The target is a bacterial protein containing a thiamine-binding protein domain. Its binding site is an exposed face of β-strands, bordered by loops and part of a helix, and the binder is a helical miniprotein of 78 residues. Every structure and outcome here is computed, and none comes from a measurement.

Target sequence: MLAEFSIIPIGVGSSIGDQLAIALKIVDESGMPYKVNPMGTVVEGEWDNIMNLIKQCRDEVMKKGDRVIISITIDDRKGKQNRIEEKVASVEKRIGKILKK

Starting binder sequence: MSRRERLLLIGEEYARAIRENKPDWRRIGRELIRGFEREGDEDLAFLAEEFLEAIEQDPAEIDYYLRKFENDFRAIMQ

The two are predicted to dock like this:
Amino acid sequence: MLAEFSIIPIGVGSSIGDQLAIALKIVDESGMPYKVNPMGTVVEGEWDNIMNLIKQCRDEVMKKGDRVIISITIDDRKGKQNRIEEKVASVEKRIGKILKK
Amino acid sequence: MSRRERLLLIGEEYARAIRENKPDWRRIGRELIRGFEREGDEDLAFLAEEFLEAIEQDPAEIDYYLRKFENDFRAIMQ
């Protein structure tokens, strides 16, 4: 499953960079494959792991602010199992070139 | 016109202007950022800056970034 999500802390002024760095550190430490873009981060994993990751990011951001906007786009496909290479290629084609390096 | 109404107009009209004149996205996008800055809205100014940076890095996906900007803008304005 691929998810693209963004986290936008609201009302934190110049602290927004620090808040985003905290969220990205959580993503990096999760061990899930990910790619960072200007308007969002793409992660690959299982439903519960991705949702828990996003919640962890939200919880940390909300320690210092009162409002956050989170957007999530999910590409979830049934029946494509045990083929990491095939799975990644299929998602890259649908979501565009987000994961292409 | 209230500050909220001016912010709504800025976000909606400039996003539409970029969609209708994509080759001029950089100039129109700078005016979008300046509009939010003049109203003192740091959250929307940041969103507009990230939006322009995304188009700069991948101009071929401008329609995707326009849609994302509009969705995030609307959510912030709720």

The target's strands present polar E4, S6 and S71 alongside nonpolar I8 and I69. Its loops contribute I10, G11, G13, P38, M39 and R67, and its helix adds I16 and L20.

The binder covers this surface with helices 3 and 4. On helix 3, D43 hydrogen-bonds to the backbone of target G11, F46 rests on target I16 and L20, and F51, A54 and Q57 gather around the target's P38–M39 loop. On helix 4, Y64, K68 and D72 hydrogen-bond to target E4, S6 and S71 respectively, Y65 leans on target M39, and the backbones of A75 and I76 bond to target R67. Each variant is built on the current lead, the best design so far, and compared with it. All mutations are in the binder.

The first variant carries A75S. The alanine, near the end of helix 4, sits against target I69 while its backbone bonds to target R67. Predicted affinity is essentially unchanged, and the starting design remains the current lead. Serine keeps both contacts, which suggests that a small hydroxyl fits here but has nothing to add.

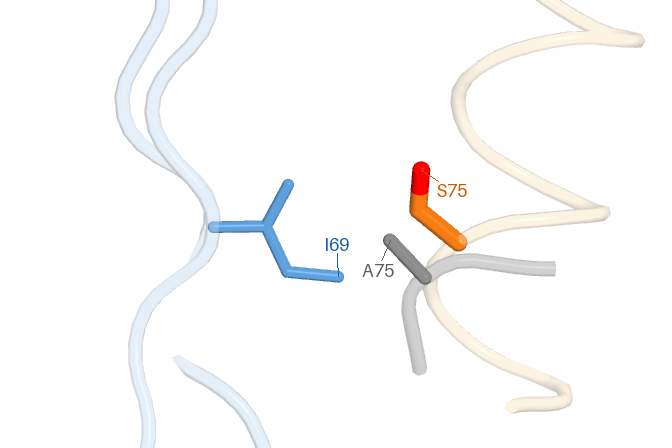
A75S is shown beside target I69, with the old side chain in gray, the new one in orange and the target in blue. The close-ups each come from a single predicted structure, whose polar contacts are dashed; the description keeps to bonds found in a majority of the models.

Y65M and K68L together alter the middle of helix 4. Both original residues lie against target M39, and K68 also hydrogen-bonds to target S6. The variant is predicted to bind worse and is set aside. L68 still meets M39 but cannot bond to S6, and M65 only grazes M39. Either loss could be responsible, and a new contact between binder E50 and target P38 apparently does not compensate.

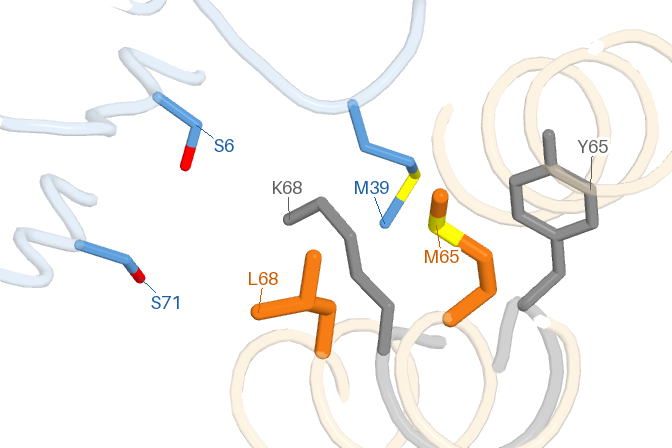
K68L and Y65M are shown with target S6, M39 and S71.

K68E reverses the charge of that same lysine, the partner of target S6 and M39. Predicted affinity falls, so K68 stays. The model cannot place this binder reliably, leaving no new contacts to read. A reasonable inference is that the position needs lysine's combination of a long nonpolar stem and a hydrogen-bond donor at the tip, which neither glutamate nor leucine offers.

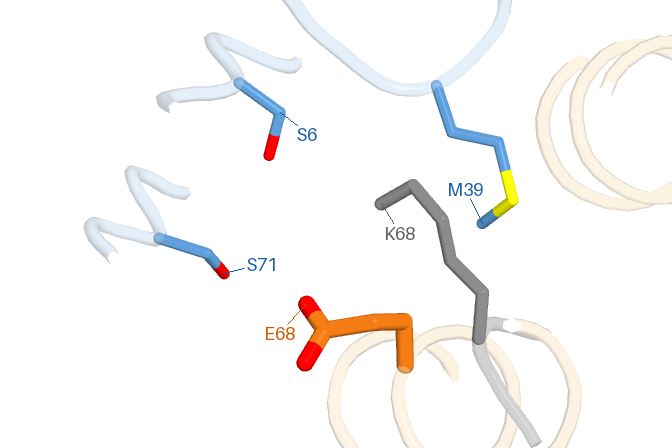
K68E is shown with target S6, M39 and S71.

I76F puts an aromatic ring at the end of helix 4, where isoleucine touches target I10 and bonds through its backbone to target R67. This variant comes out behind in the prediction and is dropped. F76 still reaches I10, but the backbone bond disappears, as does the contact between binder D43 and target I10. The larger ring may prevent this end of the binder from seating closely.

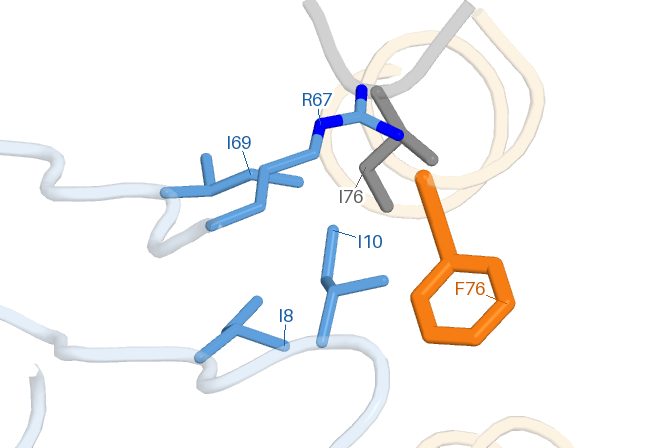
I76F is shown among target I8, I10, R67 and I69.

E42F and E50D replace two glutamates on helix 3. E42 only brushes target G13, and E50 is similarly loose against target P38 and M39. Predicted affinity rises, and both mutations pass into the current lead. The contacts do not explain the gain, since F42 finds no consistent partner in this model and D50 merely skims M39. Removing a negative charge might help, but neither mutation can be credited alone.

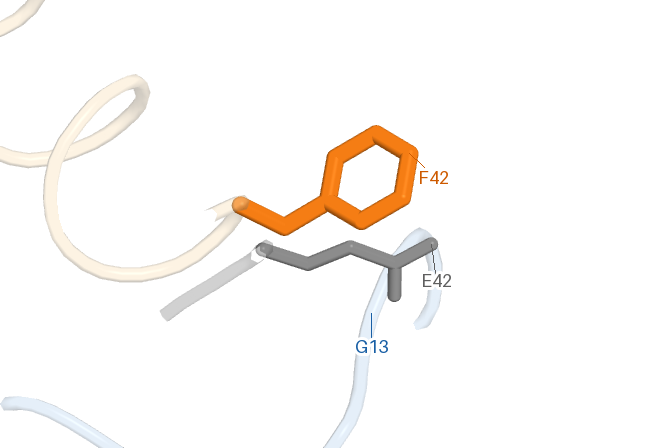
E42F is shown beside target G13.

The next variant combines A54I on helix 3 with Y64H on helix 4. A54 nestles against target P38 and M39, while Y64 hydrogen-bonds to target E4. The pair is predicted to bind worse and is not kept. I54 retains the loop contacts, but H64 hardly reaches E4, and binder D43 loses its bond to target G11. Binder F46 gains contacts with target I98 and K101, and binder D50 forms a salt bridge with target R94. Such scattered changes suggest that the whole binder has shifted, so new contacts need not mean a better fit.

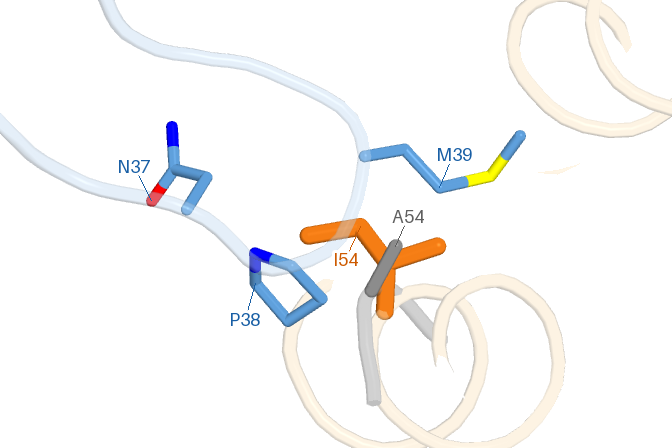
A54I is shown with target N37, P38 and M39, with the old binder laid onto the new pose.

F46E exchanges the helix 3 ring that covers target I16 and L20 for a carboxylate. The prediction comes out about level, and the current lead keeps F46. E46 makes only glancing contact with I16, while the bond from binder D72 to target S71, which has lapsed in the current lead, returns. That gain may offset the lost packing, or the phenylalanine may contribute only modestly.

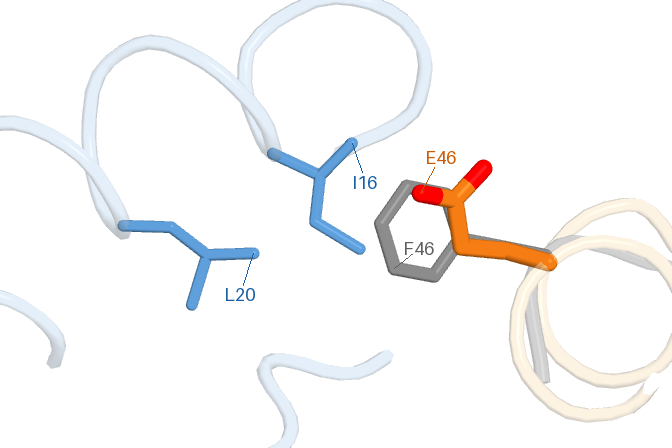
F46E is shown with target I16 and L20.

Y65F and R67I both lie on helix 4. In the current lead, Y65 presses on target P38 and M39, whereas the binder's own R67 has no lasting contact with the target. Predicted affinity falls sharply, and the variant is discarded. No dependable bound arrangement emerges, so the cause is uncertain. The tyrosine hydroxyl may matter, or replacing arginine with β-branched isoleucine may unsettle the helix.

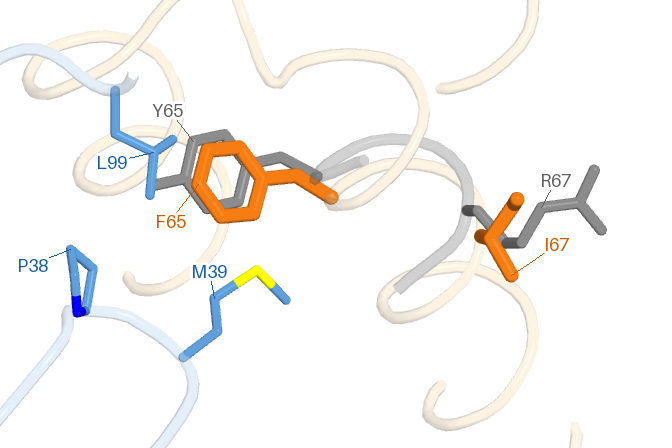
Y65F and R67I are shown with target P38, M39 and L99.

Y64H is now made by itself, shortening the side chain that hydrogen-bonds to target E4. It comes out ahead in the prediction and joins the current lead. Histidine preserves the bond to E4, and binder D72 regains its bond to target S71. The smaller ring may let helix 4 settle more comfortably on the strands. Because the earlier pairing with A54I was built on the same design, that predicted loss points to the isoleucine, probably too bulky beside the target loop.

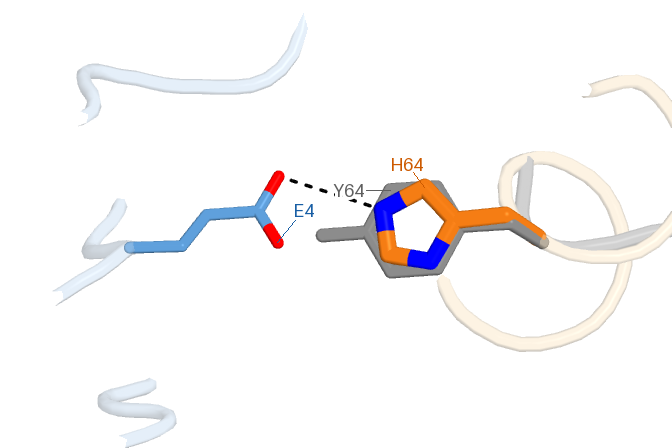
Y64H is shown beside target E4, with the old binder laid onto the new pose.

F51L and A75L place a leucine on each interface helix. F51 lies against target M39, and A75 contacts target I69 and R67. The variant is predicted to bind far worse, and neither mutation is retained. Both leucines keep their predecessors' contacts. The only loss is the packing of binder F42 on target G13, which the current lead has acquired, and this hardly explains so large a drop. Crowding at position 75 is possible, although this pair cannot establish it.

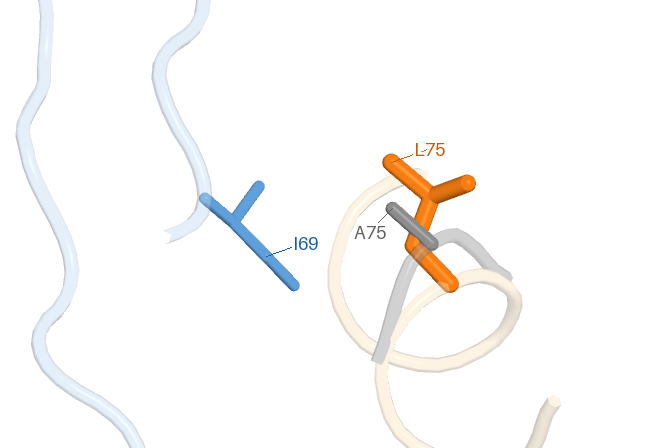
A75L is shown beside target I69.

D58Q changes a binder loop residue with no regular target partner, and the accompanying Y65A removes the ring that leans on target M39. The pair comes out far behind in the prediction and is rejected. Its placement on the target is too uncertain to interpret. Lost packing at position 65 is a plausible cause. Methionine, phenylalanine and alanine there all appear in losing variants, though always alongside another mutation.

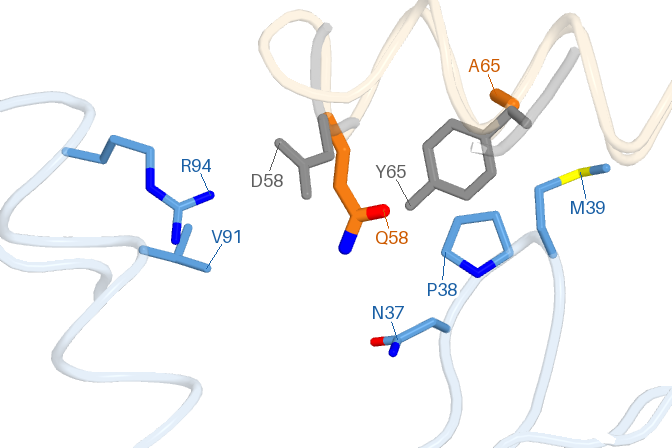
Y65A and D58Q are shown with target N37, P38, M39, V91 and R94.

F46W and D50K revisit helix 3, where F46 covers target I16 and L20 and D50 now rests on target P38. This variant is predicted to bind better and becomes the current lead. W46 holds both of those helix residues and extends to target I8, while K50 stays against P38. The broad indole probably buries more of the nonpolar patch between helix and strands. The charge reversal at position 50 may also contribute, and the two effects cannot be separated.

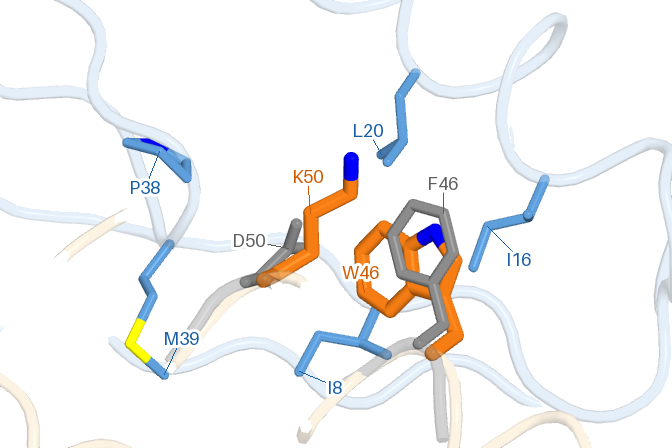
F46W and D50K are shown with target I8, I16, L20, P38 and M39.

A54I and K68Y add bulk around target M39. Both original residues touch it, with A54 also meeting target P38 and K68 bonding to target S6. Predicted affinity falls steeply, and the current lead stands. The model finds no trustworthy way to dock the variant. The result fits earlier indications that position 54 has little spare room and that position 68 favors lysine, although each mutation's share is unknown.

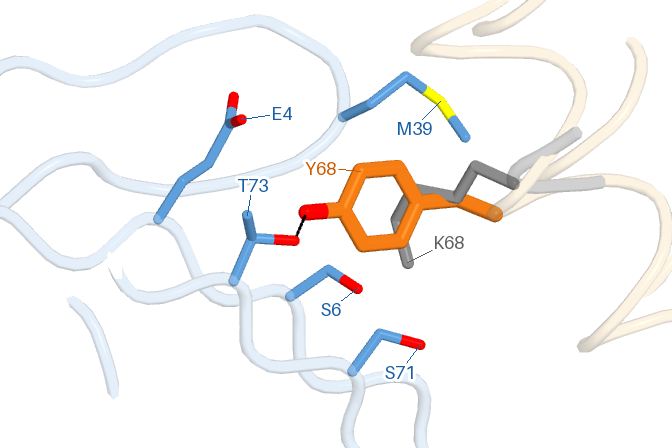
K68Y is shown among target E4, S6, M39, S71 and T73.

F51L is next paired with H64Y, which restores the starting tyrosine. F51 contacts target M39, and H64 bonds to target E4. The variant comes out behind in the prediction and is not adopted. L51 still meets M39, Y64 both bonds to and lies against E4, and binder I76 picks up target I69. However, binder D72 loses its bond to target S71. This mirrors the effect of Y64H, so the reversal may account for the loss without much help from F51L.

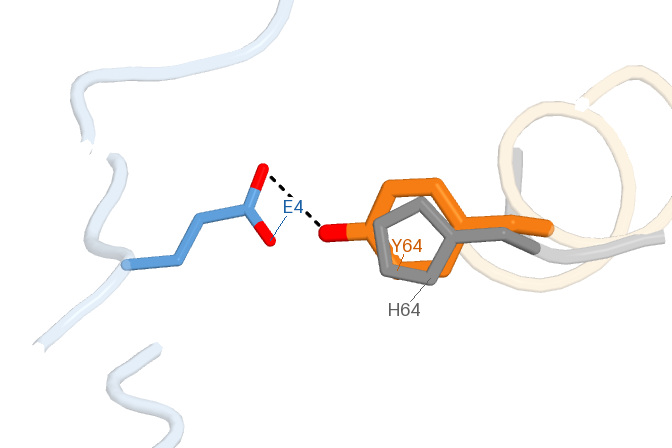
H64Y is shown beside target E4.

D72H alters the helix 4 aspartate that rests on target I8 and hydrogen-bonds to target S71. It is predicted to bind much worse, so D72 remains. Histidine keeps both contacts and even adds a bond to target S6, so the contacts alone do not account for the result. The compact shape or negative charge of aspartate may be what matters, perhaps by steadying binder K68 one helical turn away.

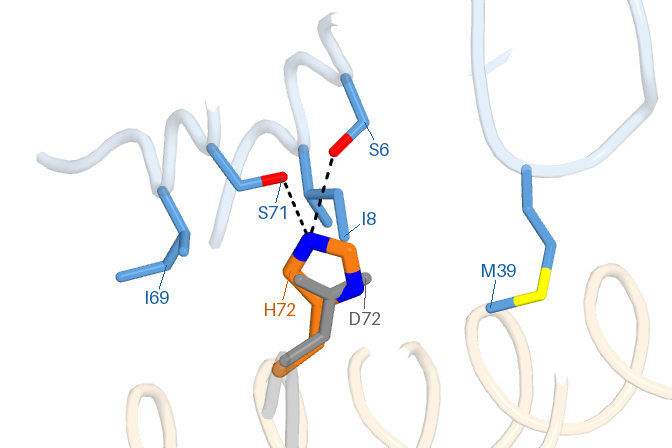
D72H is shown among target S6, I8, M39, I69 and S71.

Another variant joins D72T to L9A. Binder L9, on helix 1, makes no persistent target contact, whereas D72 engages target I8 and S71. Predicted affinity falls, and both mutations are left behind. T72 only brushes target I8, I69 and S71, and the hydrogen bond is gone. Like histidine, threonine lacks aspartate's carboxylate, which may be the common cause, but L9A could also weaken the binder's own fold.

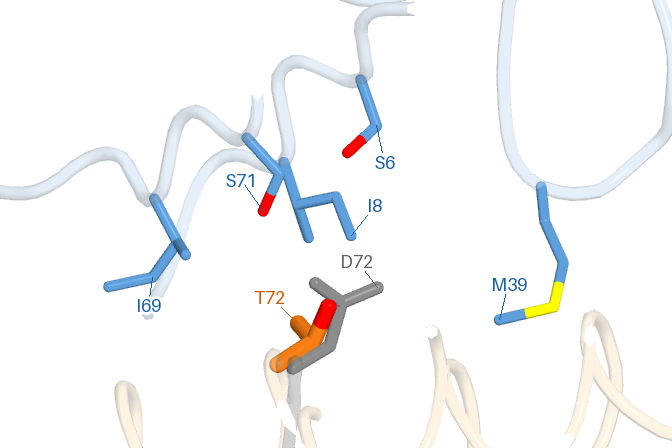
D72T is shown among target S6, I8, M39, I69 and S71.

K50Q and A75L come next. K50 lies on target P38, and A75 sits against target I69 with its backbone bonded to target R67. The variant finishes far behind in the prediction and is dropped. Both new residues retain those contacts, leaving the loss without a visible cause. A75L has now appeared in two large predicted losses with different partners, which casts suspicion on bulk at position 75 without isolating it.

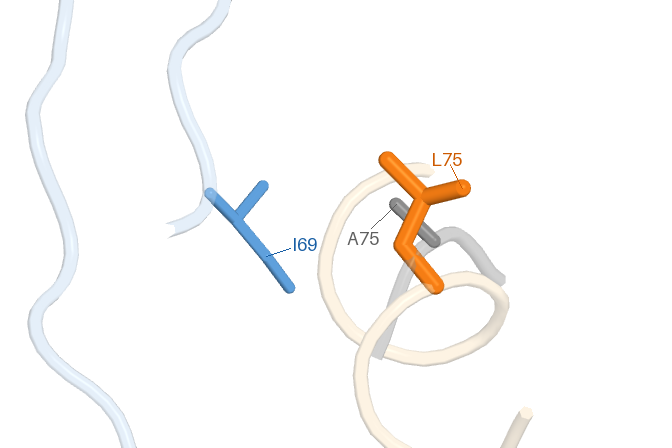
A75L is shown next to target I69.

F42L and A75S modify helices 3 and 4 together. In the current lead, F42 lies across target G13 and I16, and A75 still meets target I69 and R67. Predicted affinity holds roughly steady, so the current lead is unchanged. S75 again preserves the alanine's contacts, while L42 keeps only a light touch on G13. The ring's packing at position 42 therefore seems to contribute little.

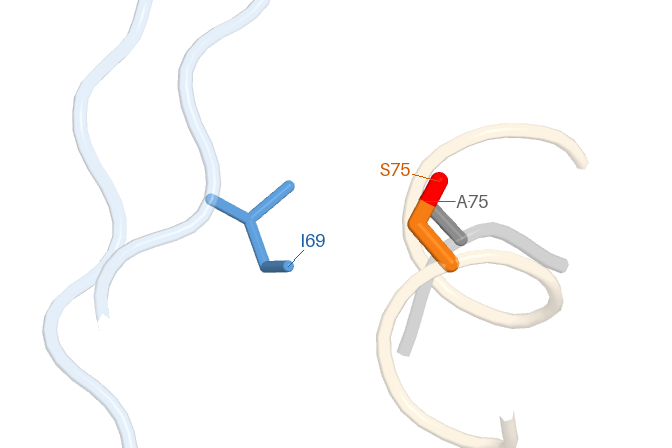
A75S is shown next to target I69.

The best design overall is the one formed by adding F46W and D50K. It differs from the start by E42F, F46W, E50K (by way of aspartate) and Y64H. It is predicted to bind far better than the starting design, and its interface is modelled with confidence.

Final binder sequence: MSRRERLLLIGEEYARAIRENKPDWRRIGRELIRGFEREGDFDLAWLAEKFLEAIEQDPAEIDHYLRKFENDFRAIMQ

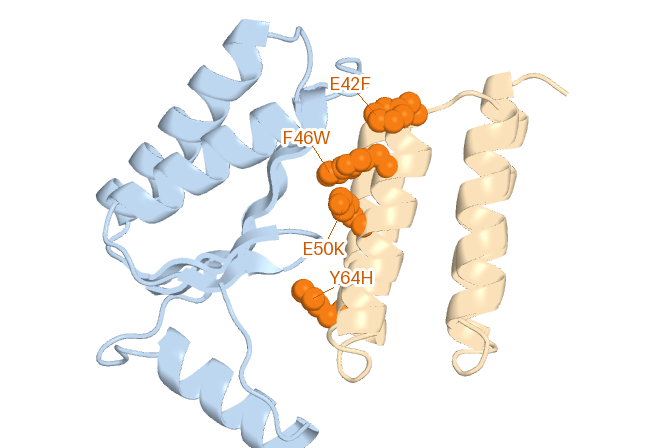
The whole final complex is shown with the target in pale blue, the binder in pale orange and the side chains that differ from the start as orange spheres.

Against this target, the predictions favor a row of well-matched polar side chains across the strands: histidine at binder position 64 for target E4, lysine at 68 for target S6, and aspartate at 72 for target S71. Single mutations support each of these choices. Around the target's P38–M39 loop, the favored binder supplies aromatic F51 and Y65 and a small A54, with K50, E53 and Q57 lying along the proline. The evidence for keeping F51 and Y65 comes only from paired mutations, and it is weaker for F51.

The target's nonpolar patch of I8, I16 and L20 is covered best by tryptophan at binder position 46, favored in combination with K50. Nearby, binder D43 holds the backbone of target G11, I76 fits against target I10, and alanine or serine at 75 sits on target I69, with the backbones of 75 and 76 bonded to target R67. Binder position 42 appears to accept either phenylalanine or leucine. The predictions argue against extra bulk at binder positions 54, 75 and 76, and against replacing Y65, K68 or D72, even when the replacement offers another hydrogen bond.